Biochemist: A histidine on one of the target's helices meets both chains of the starting antibody Fv. The target is a thioredoxin domain-containing protein from Filobasidiaceae.

Target sequence: MSPFRHAFQTATNASKIGARRLHASARTLEYYPAVDAKTFTKQVENGSGIVLVDFYATWCNPCKMLTPILKKVAEQKNVDLVTVDVDENSEIAAKYQIRAMPTVIAFKDGKQVNQFMGALPEPHVKKFVEGL

Starting Fv: VH: QVQLQQPGTELVNPGASLKMSCKTSGYTFTSYLMHWVKQTPGQGLEWIGAIFPGIGTASYSQKFKGKATLTTDTSSSTAYMQLSSLTSEDSAVYYCARLDGTTDEYWGQGTSVTVSS VL: QIVLTQSPSSLAVSVGEKVTLSCKSSQSLYSSDVGANFLAWYQQKSGRSPKLLLHWASKRASGVPDRFTGSGSGTDFTLTISSVKAEDLAVYYCQQFLDDTQTFGGGTKLEIK

Folding the sequences together gives this model.
């Protein structure tokens, strides 16, 4: 397993490879930017806990404003964040019927439980996550 | 075509409660935060609160806690605001609005509430 | 409580003139995490609901003419109309959306001579 040094601090190992998240320690935020279909399936559809999925496009200015807000809220609320470029993942975008940018879908234990659309301010994004 | 439809006028007695509607169409009601805004002549716009219809959670301006209650009916795609213990200070136009941080925001036409003695 | 103070409260100008409207915030509306200011400008014509002009202080909403520009950062913000048209007769509001109070300014009434 390659560390995700580009996304988060290490871990390395520590138990570098084999001890990750098996202990009763505080959960570490996992951030998966610009995923492909394989990673999406593994981390979202087959994942556990709450995962926020940020559907964006590189030409979407409101998406650029929302992503930093999502990163901050996900960290504060200790939930995972996955971002999906809809132009590079048209099959995923079609599966979830993405019709507006940005769209955020919340998954809980691999199941879609709620969503919102638009570049909402931090207090409203916090309220959304708190209600999951 | 996104539409937020509100009743045009409401005449109510002081002390009463009023529940006003915002009936939506043309978009996924549960996916967008719904806001409520009060406008009085000469005092401009005041934010009342907002509700996530898909979750049912609401937030309120401190001034309107205890005065306004926000609810939704997802089966009819309708947001509601109830105002309690009405006084003449509650006479205003009340808007529902879908304010989502993008370039496409939508407002209802507003409900003109008159609290008469 | 974030307070927005707009000035002037009203003004009258001729068609073709440049107009500058001020919005001052009691607290900074800039977020370094986002790299943007949490301020919007609205136009409201008589008998109509408000219409978004600018979001994030300077980003024009869909269909808004380029004669409307927003500037400023932190606590001081400006809406500029570079060449006023008769259809610009309206009240203009600024709004902050940084915190959960979502405050509006008191508005500036623009009249056309």
């Amino acid at each position: 397993m390659s560390p995700f040094r580009h996304a988060f601090q290490t871990a390395t190992n520590a138990s570098k490879i084999g001890a990750r998240r098996l202990h009763a320690s505080a959960r570490t935020l996992e951030y998966y930017p610009a995923v492909d279909a394989k990673t999406f399936t593994k981390q979202v559809e087959n994942g556990s806990g709450i995962v926020l999925v940020d559907f964006y496009a590189t030409w979407c200015n409101p998406c650029k404003m929302l992503t930093p807000i999502l990163k901050k809220v996900a960290e504060q609320k200790n939930v995972d964040l996955v971002t999906v470029d809809v132009d590079e993942n048209s099959e995923i975008a079609a599966k979830y019927q993405i019709r507006a940018m940005p769209t955020v879908i919340a998954f809980k234990d691999g199941k879609q439980v709620n969503q919102f659309m638009g570049a909402l301010p931090e207090p409203h994004v916090k309220k959304f996550v708190e209600g999951l | 075509q996104v539409q937020l439809q509100q009743p045009g006028t409401e005449l109510v007695n002081p002390g009463a409660s009023l529940k006003m509607s915002c009936k939506t169409s043309g978009y996924t009601f549960t996916s967008y935060l719904m806001h409520w805004v009060k406008q009085t002549p000469g005092q401009g716009l005041e934010w009342i609160g907002a509700i996530f219809p898909g979750i049912g959670t609401a937030s309120y301006s401190q001034k309107f806690k205890g005065k306004a209650t926000l609810t939704t009916d997802t089966s009819s795609s309708t947001a509601y605001m109830q105002l309690s213990s009405l006084t003449s200070e509650d006479s205003a136009v009340y808007y529902c609005a879908r304010l989502d941080g993008t370039t496409d925001e939508y407002w209802g036409q507003g409900t003109s509430v008159t609290v008469s003695s | 409580q974030i307070v927005l103070t707009q000035s002037p409260s009203s003004l009258a100008v001729s068609v073709g003139e440049k107009v500058t409207l001020s919005c001052k915030s009691s607290q900074s509306l800039y977020s370094s995490d986002v790299g943007a200011n949490f301020l919007a400008w609205y136009q409201q014509k008589s008998g109509r609901s408000p219409k978004l002009l600018l979001h994030w202080a300077s980003k024009r909403a869909s269909g808004v003419p380029d004669r409307f520009t927003g500037s400023g950062s932190g606590t001081d913000f400006t809406l500029t109309i570079s060449s006023v048209k008769a259809e610009d007769l309206a009240v203009y509001y600024c709004q902050q959306f940084l915190d959960d109070t979502q405050t509006f300014g008191g508005g500036t009434k623009l009249e056309i001579k």

What surrounds that histidine?

Structural biologist: All structures and binding outcomes here are computed rather than measured. Numbering is sequential along each chain; antibody residues are marked heavy or light, and the rest are the target's. The histidine, H124, touches heavy L33, H35 and F52 and hydrogen-bonds to light Q102. Nearby, L120, P121 and F128 offer a nonpolar surface, while M117 and A119 pair their backbones with heavy-chain loops.

Biochemist: What comes of heavy S to L at position 31 with light F to Y at position 38?

Structural biologist: The pair scores far below the start, our baseline. In CDR-H1, leucine keeps the backbone bond to M117 but lacks serine's hydrogen bond to Q115. In CDR-L1, tyrosine only grazes I69 and E122, whereas phenylalanine rests against I69 and P121. Either loss could matter.

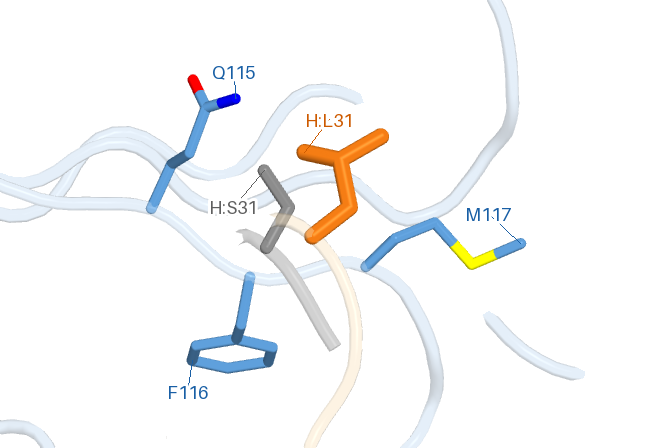
Heavy S to L at position 31 beside Q115 and M117, with the old side chain gray, the new orange and target residues blue. These views use one predicted model apiece and draw its polar contacts as dashes; the description keeps to bonds found in a majority of the models.

Biochemist: And heavy S to H at position 31 with heavy F to W at position 52?

Structural biologist: They are predicted to impair binding greatly. Both hydrogen bonds from heavy position 31 vanish. Heavy F52, in CDR-H2, lies against L120, H124, K127 and F128; the bulkier tryptophan trades H124 for F116 as the pose shifts.

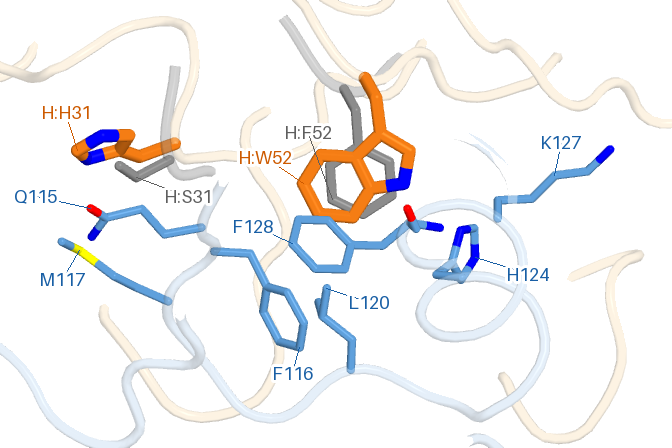
Heavy S to H at position 31 and F to W at position 52, near Q115, M117 and F128.

Biochemist: What about heavy F to Y at position 52 and light D to H at position 33?

Structural biologist: This trial underperforms badly in silico, with no reliable pose. Plausibly, a hydroxyl suits the nonpolar patch poorly, and histidine cannot replace light D33's salt bridge to K72.

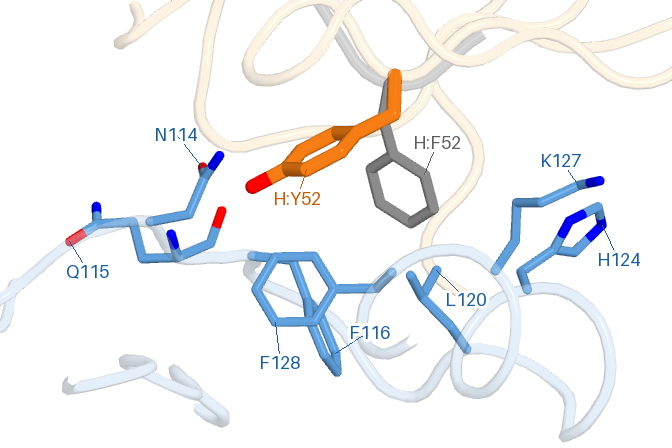
Heavy F to Y at position 52, overlaid on the baseline pose near L120 and F128.

Biochemist: Take heavy Y to N at position 32, heavy L to F at position 99 and light F to W at position 38.

Structural biologist: That set is far inferior by the score. Heavy N32 still touches M117 and light W38 adds L120, but heavy F99 finds no stable partner. Hydrogen bonds to Q115 and N114 disappear elsewhere, perhaps outweighing the added packing.

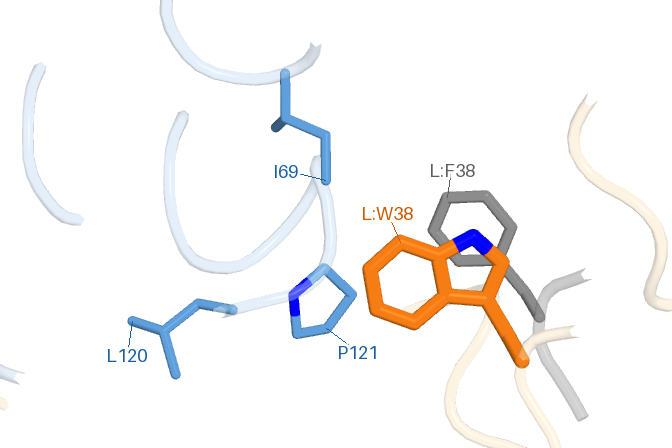
Light F to W at position 38, with I69, L120 and P121.

Biochemist: How does heavy T to W at position 28 fare with light F to D at position 38?

Structural biologist: It scores about level, so the baseline stays. Tryptophan reaches Q97, R99 and M117 from a previously idle position, while aspartate gives up I69 and P121. Gain and loss may cancel.

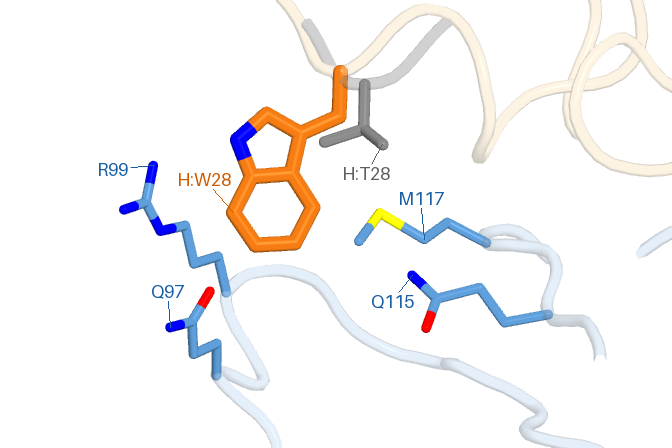
Heavy T to W at position 28, with Q97, R99 and M117.

Biochemist: And heavy I to V at position 55, light F to H at position 38 and light F to Q at position 97?

Structural biologist: The score is essentially unchanged, and none is kept. The shorter valine loses F128, histidine makes no lasting contact, and glutamine still touches P121. Light F38's packing seems dispensable here.

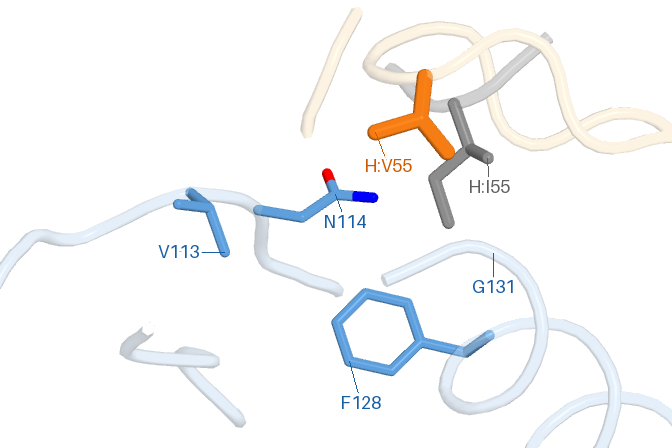
Heavy I to V at position 55, with N114, F128 and G131.

Biochemist: Suppose heavy F to Y at position 52 comes with light F to Q at position 38.

Structural biologist: That is computed to be highly unfavorable, and no dependable pose emerges. Suspicion falls on the tyrosine again, though it is never tested alone.

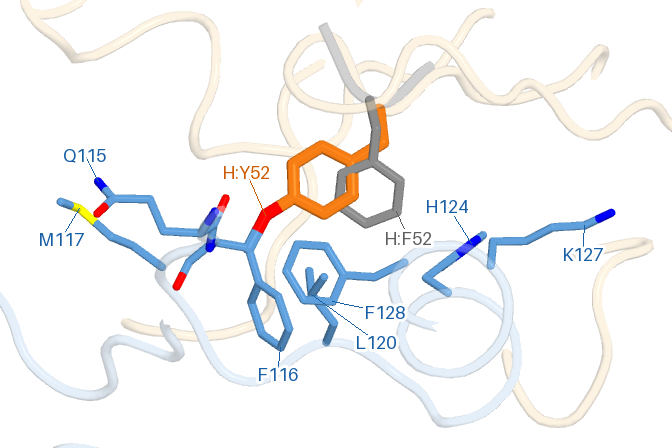
Heavy F to Y at position 52, with L120, H124 and F128.

Biochemist: What of heavy A to R at position 58 with light F to L at position 38?

Structural biologist: It scores far below the baseline. Heavy A58 just brushes K127, so arginine might meet charge repulsion, but the pose is too uncertain to tell.

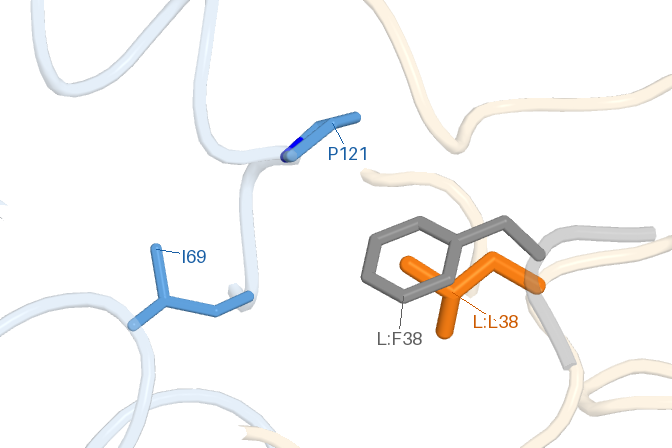
Light F to L at position 38, overlaid on the baseline pose near I69 and P121.

Biochemist: And heavy T to H at position 102, also with light F to L at position 38?

Structural biologist: This pair underperforms severely in silico and cannot be placed reliably. Heavy T102, in CDR-H3, fits against P62 and G118, where a ring may be too large. The shared leucine could also be responsible.

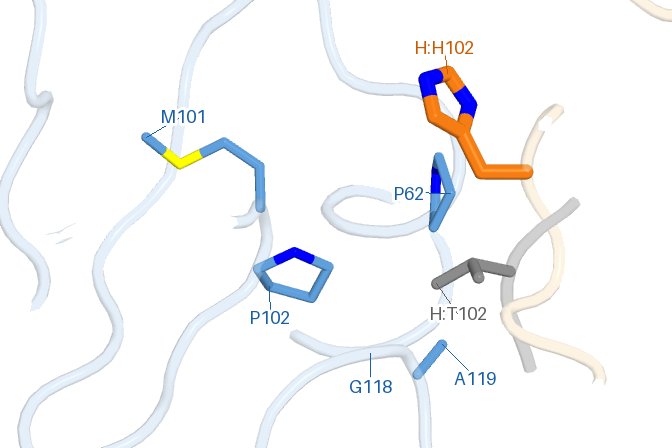
Heavy T to H at position 102, with P62 and G118.

Biochemist: What follows from three heavy mutations: A to T at position 58, L to Q at position 99 and G to L at position 101?

Structural biologist: They are predicted to improve binding and become the baseline. Heavy positions 58 and 99 remain marginal contacts. Where glycine hardly meets the target, heavy L101 covers A119, L120 and P121 and takes over the backbone bond to A119 from heavy D100. Burying that nonpolar surface is a likely benefit, though no mutation is isolated.

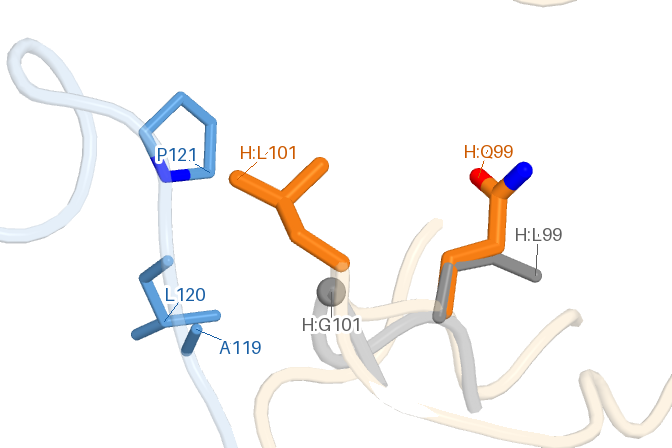
Heavy G to L at position 101 and L to Q at position 99, with A119, L120 and P121.

Biochemist: How about heavy I to L at position 55 and heavy Q to L at position 99?

Structural biologist: The result is inferior by the score. The pose shifts, moving heavy position 55 from N114 and G131 to K127 and F128, while heavy L99 holds no steady contact. H124 gains a hydrogen bond from heavy T57 but loses heavy H35, W47 and F52. These exchanges don't clearly explain the decline.

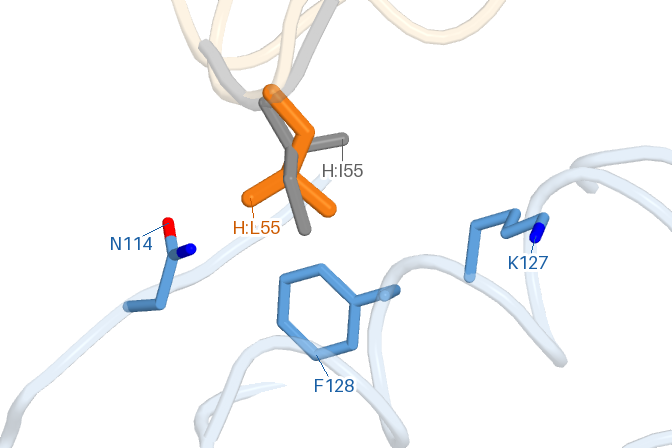
Heavy I to L at position 55 near N114, K127 and F128, with the old binder overlaid on the new pose.

Biochemist: What happens with heavy Y to W at position 32 and heavy L to D at position 33?

Structural biologist: The pair is computed to be strongly unfavorable, leaving no trustworthy pose. In the baseline, heavy Y32 leans on M117, and heavy L33 on L120 and H124. Burying a charge beside L120 would probably be costly, and tryptophan may crowd M117.

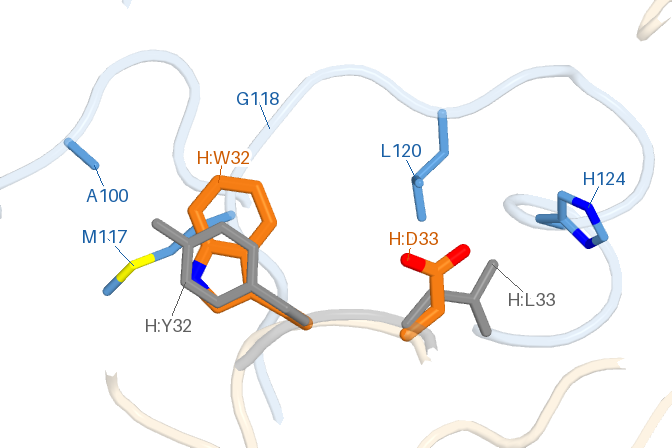
Heavy Y to W at position 32 and L to D at position 33, overlaid on the baseline pose near M117, L120 and H124.

Biochemist: And heavy T to S at position 57 with light A to N at position 61?

Structural biologist: This outperforms the baseline in silico, and both carry forward. Serine keeps threonine's contact with K127 and adds a hydrogen bond to H124; light position 61 has no stable contact either way. The pose shifts, bringing heavy L33 onto P121 and heavy F52 onto F116. The lower-scoring heavy L55 variant shows much the same exchanges, including the bond, so they alone are no explanation. Perhaps the smaller serine fits this arrangement more easily.

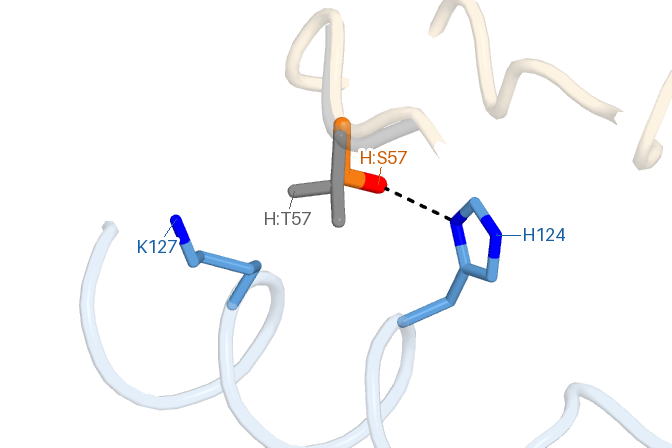
Heavy T to S at position 57 near H124 and K127, with the old binder overlaid on the new pose.

Biochemist: Take three heavy mutations: L to N at position 33, F to L at position 52 and S to T at position 59.

Structural biologist: They are predicted to impair binding severely, and the pose becomes uncertain. Asparagine brings polarity where heavy L33 covers L120 and P121, and leucine removes the ring lying against F116 and F128. Threonine might also disturb heavy S59's hydrogen bond to H124. Any of these could contribute.

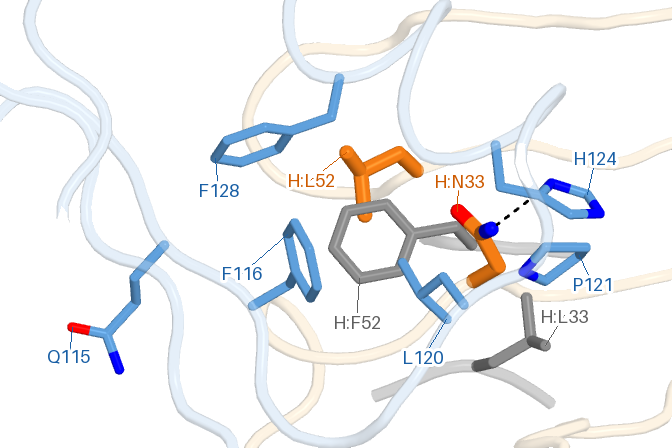
Heavy L to N at position 33 and F to L at position 52, with F116, L120, P121 and F128.

Biochemist: What about heavy I to V at position 55 with light A to L at position 36?

Structural biologist: The pair scores above the baseline and is kept. Valine retains K127 and F128. Where alanine only skims N61, light L36 settles against N61 and K64, and light W56 gains M65. The added light-chain packing is a plausible cause, though neither mutation is tested alone.

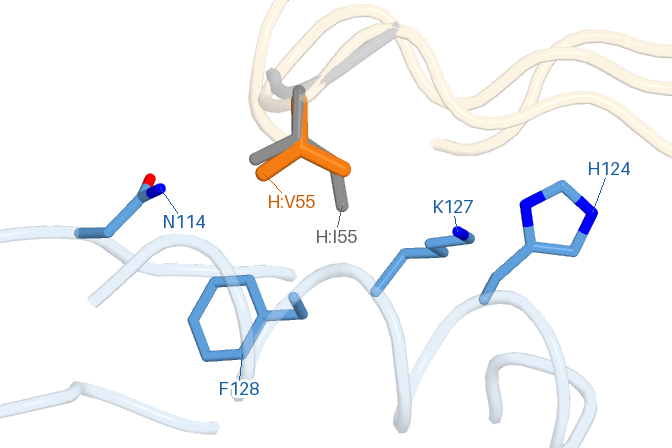
Heavy I to V at position 55, with K127 and F128.

Biochemist: Which design is best overall?

Structural biologist: That one, which scores far above the start and has a confidently predicted interface. It carries heavy V55, S57, T58, Q99 and L101, with light L36 and N61.

Final Fv: VH: QVQLQQPGTELVNPGASLKMSCKTSGYTFTSYLMHWVKQTPGQGLEWIGAIFPGVGSTSYSQKFKGKATLTTDTSSSTAYMQLSSLTSEDSAVYYCARQDLTTDEYWGQGTSVTVSS VL: QIVLTQSPSSLAVSVGEKVTLSCKSSQSLYSSDVGLNFLAWYQQKSGRSPKLLLHWASKRNSGVPDRFTGSGSGTDFTLTISSVKAEDLAVYYCQQFLDDTQTFGGGTKLEIK

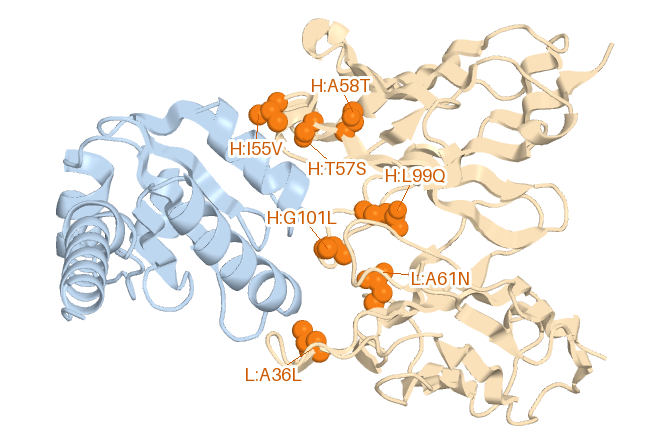
The final complex, with the target pale blue, the binder pale orange and side chains that differ from the start as orange spheres.

Biochemist: So what does this target want from a binder?

Structural biologist: The predictions favor a nonpolar core, with heavy L33 and F52 covering F116, L120, P121 and F128. Around it they favor small hydrogen-bonding side chains, heavy S31 for Q115 and heavy S57 and S59 for H124, plus backbone pairing with M117 and A119. Aliphatic side chains appear to suit the flanks: heavy V55 at K127 and F128, heavy L101 at M65 and A119, and light L36 at N61 and K64. Although the mutations always come in combination, the predictions argue against enlarging heavy S31, making heavy L33 polar or replacing heavy F52, even with another aromatic.